The target is uL18, a protein of the large ribosomal subunit, here from Mycoplasmatota.

Target sequence: MAKLSRNQARKAKNLKIRTKITGTAERPRLSVFRSHMNFSAQLIDDSKSITIVGITTAKKGSKEYHGNIKSAHELGLKFAKMIKEKNVSKIVFDRSGYLYHGRVKAFAEALRSEGIEF

The starting design is a 65-residue helical minibinder: SARMERMLMIALKKIRKYAATHPVSEENRRLLERLERKLQNGEADYNDLYDAYDLFEMIKMENAQ

Co-folded model of the target and the binder:
Amino acid sequence: MAKLSRNQARKAKNLKIRTKITGTAERPRLSVFRSHMNFSAQLIDDSKSITIVGITTAKKGSKEYHGNIKSAHELGLKFAKMIKEKNVSKIVFDRSGYLYHGRVKAFAEALRSEGIEF
Amino acid sequence: SARMERMLMIALKKIRKYAATHPVSEENRRLLERLERKLQNGEADYNDLYDAYDLFEMIKMENAQ
Repeated sequence: MAKLSRNQARKAKNLKIRTKITGTAERPRLSVFRSHMNFSAQLIDDSKSITIVGITTAKKGSKEYHGNIKSAHELGLKFAKMIKEKNVSKIVFDRSGYLYHGRVKAFAEALRSEGIEF
Repeated sequence: SARMERMLMIALKKIRKYAATHPVSEENRRLLERLERKLQNGEADYNDLYDAYDLFEMIKMENAQ
């Protein structure tokens, strides 16, 4: 029987209400998503509840594996160009609860290498 | 889930086997121990599994210079 203890339930509740990272038009929020096979990101203006631009490693009709550091880094280089095309250079990086290592770190470092500030 | 926990256990054992014959940075060793502790305590989830996969890739890349 897999029930959360009272301490685990309290901890999960505190994480849920802990902090909200929000973005604006001037400094949008960059949110990431990591799955087994793919990586994706969105640039979000929370003040207007819109996605400015998004990117993914997933391809229509493809089941290719992109669940690795190289793919995340390449995606970051591409997304940085898309961000700059929207006249954005400063963002709030939302790790979306992921640790800053591996694919998440590689994506973020690629953004920084292209001049995106966060 | 029991399936995720089994997959994480397998991944962590593979990392330990590799680490027996290859250097591992202090930062990566601490992450390995953290993931092992989470599995032992029944606190692991799929994000920990994917962190383990990334960790192994990082360790291998550091040794393939």

The site on the target brings together R34 on a strand, the loop residues S35, H36, N68 and Y98 through G102, and the helical residues I69, K70, R103 and K105. The binder meets it mainly with its third helix. Every structure and binding effect described here is a computational prediction, with no experimental measurement behind it.

The starting design is the current lead, and the first variant carries E43T, in a binder loop where the glutamate has no stable contact with the target. Predicted binding is essentially unchanged. The threonine finds no partner either, though binder L55 now rests against target H101. Position 43 seems to lie outside the interface, and E43 stays.

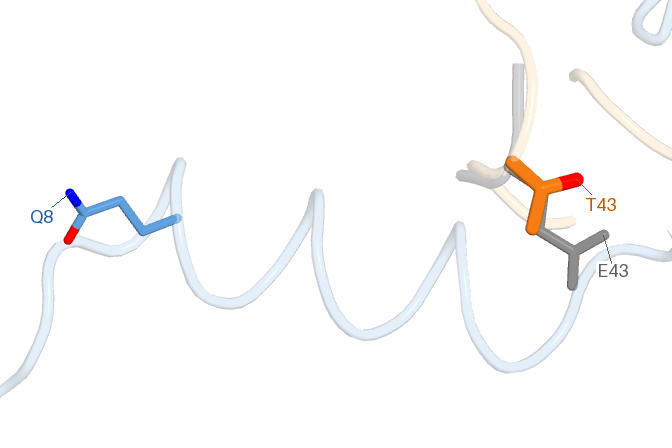
E43T near target Q8, with the old side chain in gray, the new one in orange and target residues in blue, as in all the close-ups. Only one of the repeated predictions is pictured each time, with dashes for its possible hydrogen bonds; the text goes by what most predictions agree on, which may be fewer bonds.

D54Q replaces a third-helix aspartate that forms salt bridges with target R34 and R103, lies against G102 and R103, and hydrogen bonds to the R103 backbone. Predicted binding is far weaker, and the binder can no longer be placed reliably. Glutamine is longer and neutral, so it probably cannot hold the two arginines as aspartate does. D54 is kept.

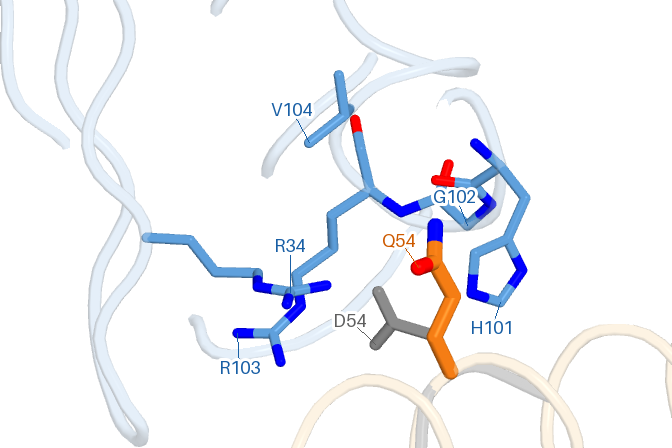
D54Q laid onto the earlier pose, with target R34, G102 and R103.

The next variant pairs D51N with Y53K. On the same helix, D51 makes a salt bridge to target R34, and Y53 lies against target H36. The pair is predicted to be harmful, leaving the binding position uncertain, and is dropped. Removing an acid and adding a base may both be unwelcome beside arginines, but their effects cannot be separated here.

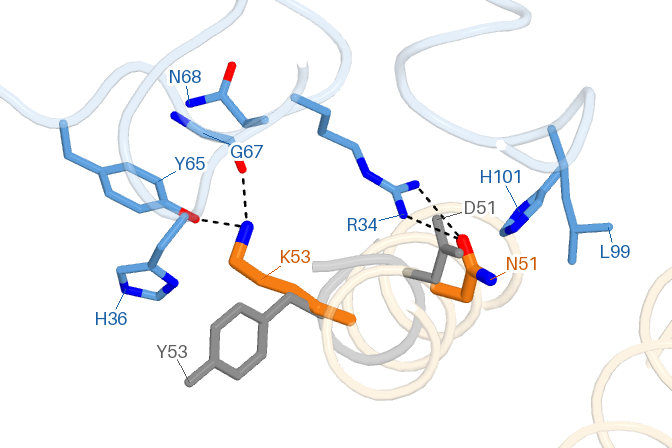
D51N and Y53K, with target R34, H36 and H101.

M58E changes a methionine, further along the third helix, that touches target I69. This variant is more likely to bind, by the model, and becomes the current lead. The glutamate lies against target H101 and G102, hydrogen bonding to the histidine and to the glycine backbone. Binder D51 also settles against H101, while Y53 loses touch with target H36. A polar group that can engage this loop apparently serves better than a hydrophobic contact with I69.

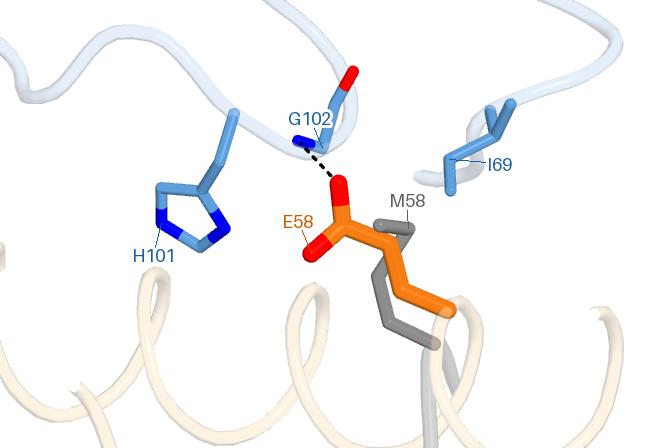
M58E, with target I69, H101 and G102.

E57Q alters the neighboring glutamate, which sits against target N68 and I69 and hydrogen bonds to the I69 backbone. The variant scores far below the current lead and is set aside. Yet glutamine preserves these contacts and adds a hydrogen bond to the target's G67 backbone. Binder N47 also gains a hydrogen bond to target R34, and Y53 returns to H36. The contacts do not explain the loss, though the missing negative charge may matter on this basic surface.

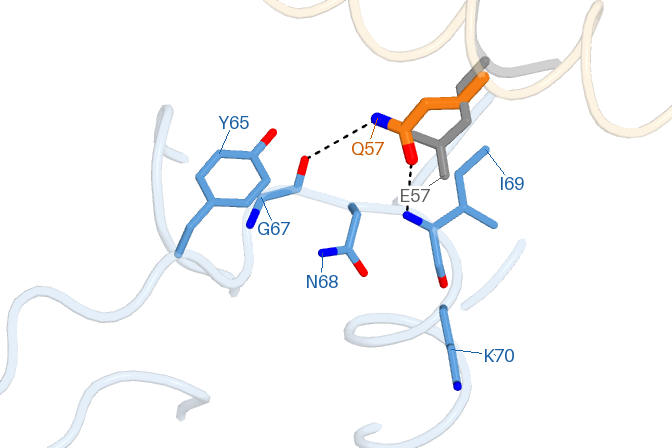
E57Q, with target G67, N68 and I69.

Y50K is tried together with D51N. Binder Y50 covers target R34, S35 and H36, while D51 pairs with R34 and now hydrogen bonds to H101. The combination is expected to reduce affinity sharply, and no dependable pose emerges. A lysine facing arginines and a lost salt bridge are both plausible causes. Neither replacement is retained.

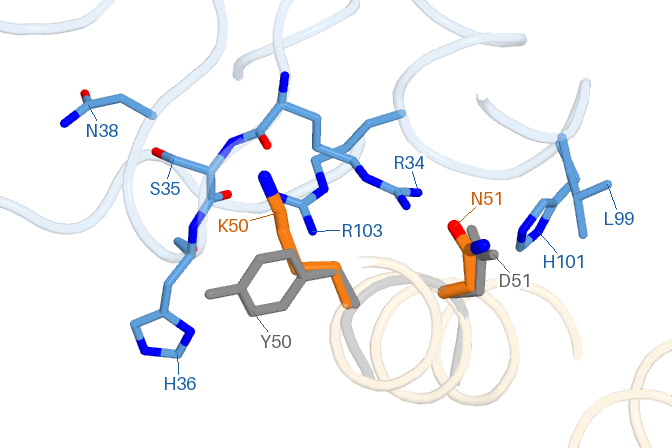
Y50K and D51N laid onto the earlier pose, with target R34, S35, H36 and H101.

With E57N, an asparagine takes the place of the glutamate that meets target N68 and I69. By the model, this variant is much less likely to bind, and its position on the target is unresolved. Asparagine gives up both charge and length, which may leave it unable to anchor this end of the helix. E57 remains.

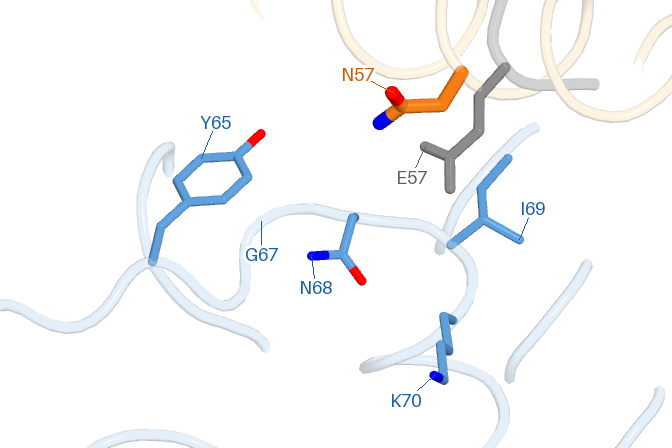
E57N, with target N68, I69 and K70.

E58L exchanges the glutamate that hydrogen bonds to target H101 and the G102 backbone. Predicted binding is weaker, so E58 stays. Leucine touches I69, as methionine did. Binder Y53 regains target H36, but D51 loses its hydrogen bond to H101 and M61 loses contact with I69. A sizable hydrophobic side chain again seems a poorer match for this spot than a polar one.

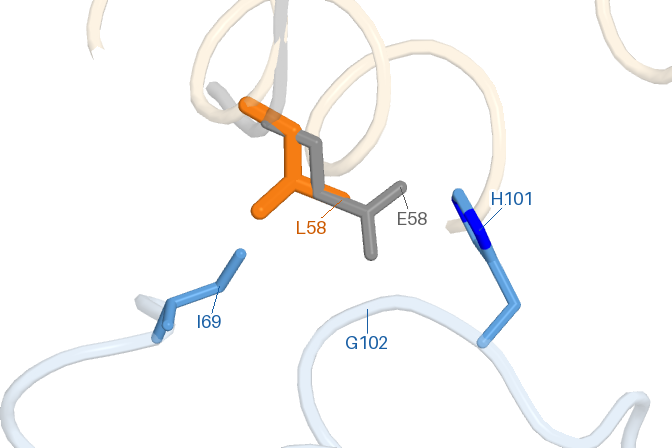
E58L, with target I69, H101 and G102.

L55V and E58T come as a pair. Binder L55 only grazes target H101, whereas E58 is hydrogen bonded to the H101–G102 loop. The variant scores above the current lead and takes its place, carrying both replacements forward. V55 still just brushes H101, and T58 only skims I69 and G102, so new contacts do not account for the gain. Smaller side chains may let the helix seat more comfortably, but neither replacement can be credited alone.

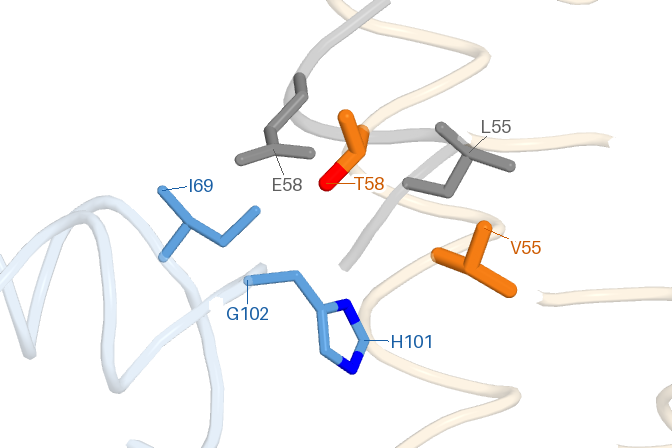
L55V and E58T, with target I69, H101 and G102.

T58F puts an aromatic ring where threonine lightly touches target I69 and G102. The replacement is predicted to be very harmful and is discarded. The binder adopts a different pose, with F58 against target S31, V32, F33, S40, A41 and Q42. The ring probably does not fit the original arrangement, and its new contacts do not compensate.

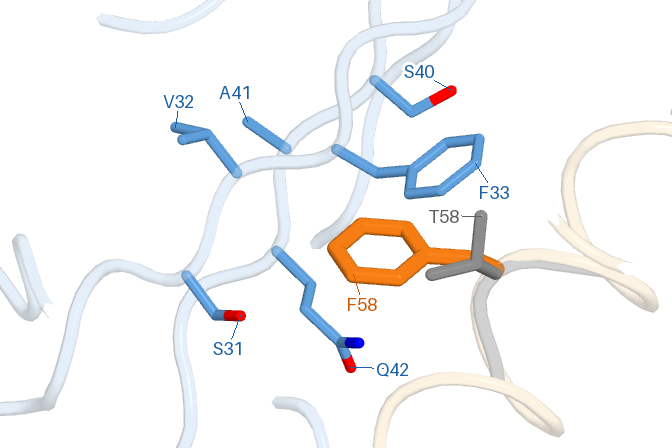
T58F, with the old binder laid onto the new pose, beside target S31 to F33 and S40 to Q42.

E57D shortens the acid beside target N68 and I69 by one carbon. Predicted binding is much weaker, and E57 is kept. Aspartate holds on to I69 and its backbone hydrogen bond, but N68 is lost and the pose shifts. Taken with the glutamine and asparagine variants, this suggests that position 57 needs both the charge and the reach of glutamate.

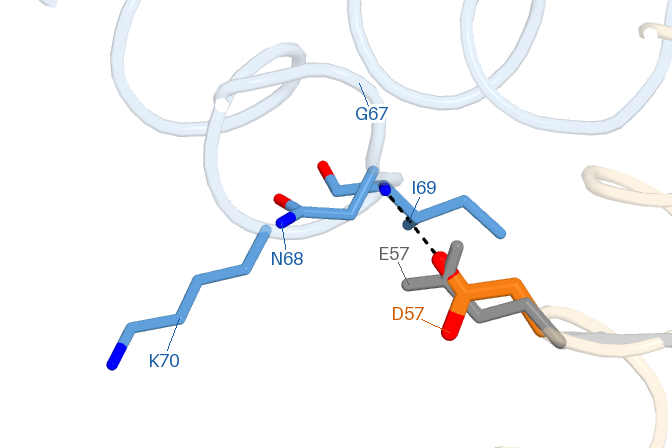
E57D, with target N68 and I69.

N47Y changes an asparagine near the start of the third helix, which touches target Y98 and hydrogen bonds through its own backbone to target R34. The variant scores far below the current lead and goes no further. Tyrosine makes both of the same contacts, so they offer no explanation.

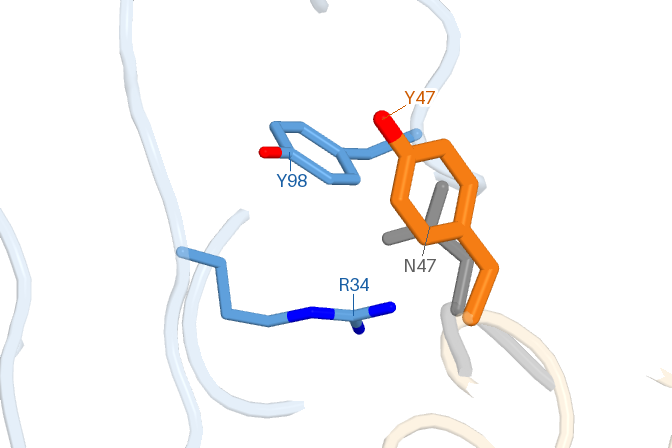
N47Y, with target R34 and Y98.

N47H places histidine at the same spot beside target R34 and Y98. It is expected to reduce affinity greatly, and the binder has no well-defined placement. Since both rings fare badly, the compact amide of asparagine may be what suits this position. N47 stays.

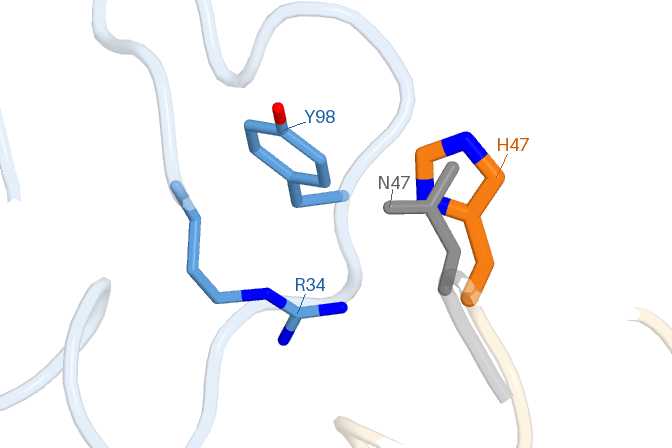
N47H, with target R34 and Y98.

Y50E replaces the tyrosine lying across target R34, S35 and H36. It is expected to enhance affinity and joins the current lead. The glutamate keeps touching H36, hydrogen bonds to it and forms a salt bridge with target R103, while its backbone also hydrogen bonds to R103. Complementing the charge of this patch appears to be worth more than covering it with a ring.

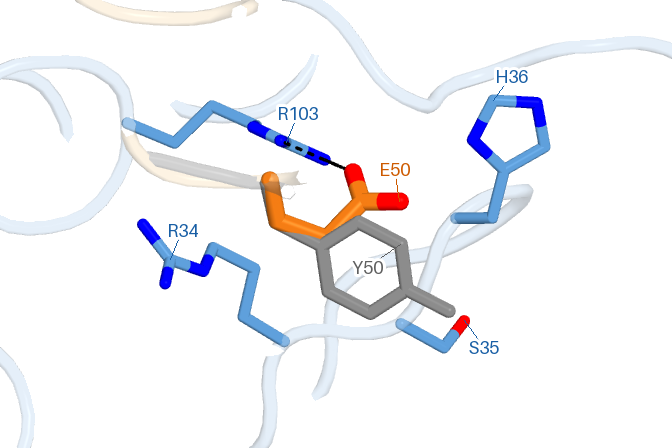
Y50E, with target R34, S35, H36 and R103.

E50K and D51P alter two adjacent binder acids, the first engaging target H36 and R103, the second target R34 and H101. The variant is far less likely to bind, by the model, with no trustworthy pose, and both acids are retained. Lysine probably repels the arginines, and proline removes a salt bridge and may distort the helix. Either could be responsible.

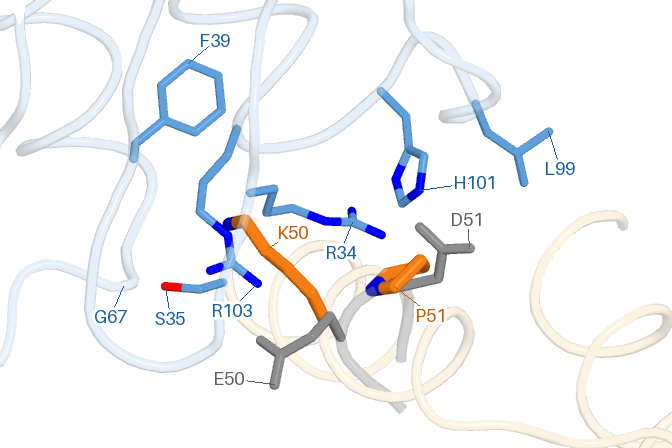
E50K and D51P laid onto the earlier pose, with target R34, H101 and R103.

E27D shortens a second-helix glutamate that makes only glancing contact with target Y100, H101 and K105. The replacement is predicted to be harmless but brings no gain, so E27 stays. Aspartate has no lasting contact with the target, which suggests that those touches contribute little.

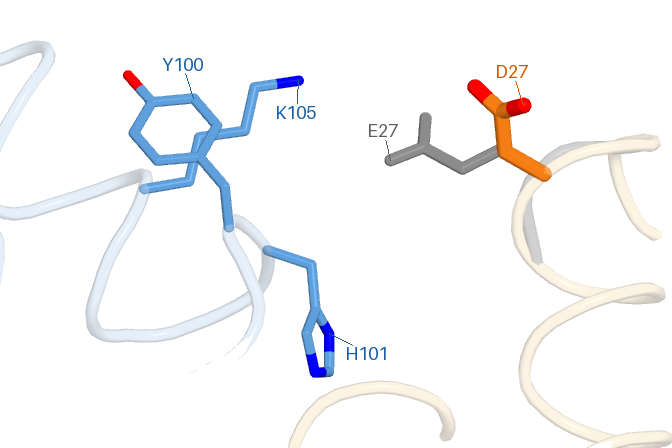
E27D, with target Y100, H101 and K105.

The best design overall carries Y50E, L55V and M58T relative to the start. Its predicted binding is far stronger, and its interface is modelled with confidence.

Final sequence: SARMERMLMIALKKIRKYAATHPVSEENRRLLERLERKLQNGEADYNDLEDAYDVFETIKMENAQ

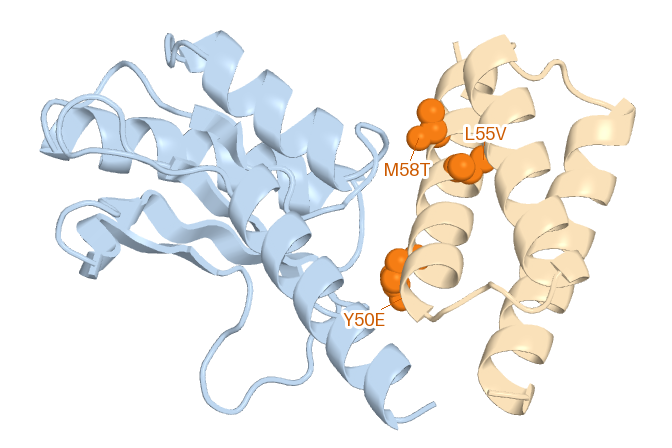
The final complex, with the target in pale blue, the binder in pale orange and the side chains that differ from the start as orange spheres.

For this target, the predictions favor a helix with an acidic face. Binder E50, D51 and D54 engage target R34 and R103, with hydrogen bonds to H36 and H101 on either side, although D51 was only ever changed alongside another residue. Position 57 favors glutamate specifically, against target N68 and I69, and position 47 favors asparagine over a ring beside target Y98. Position 58 does best with a polar side chain, either glutamate or, together with V55, the small threonine.

Around this core, binder L31, R34, Y53 and M61 rest on target H101, L99, H36 and I69 respectively, though none was tested alone. Binder positions 27 and 43 appear tolerant. The predictions argue against neutralizing the central acids, shortening E57, putting bulky hydrophobic residues at 58, and using combinations that add lysine while removing acids from this basic site.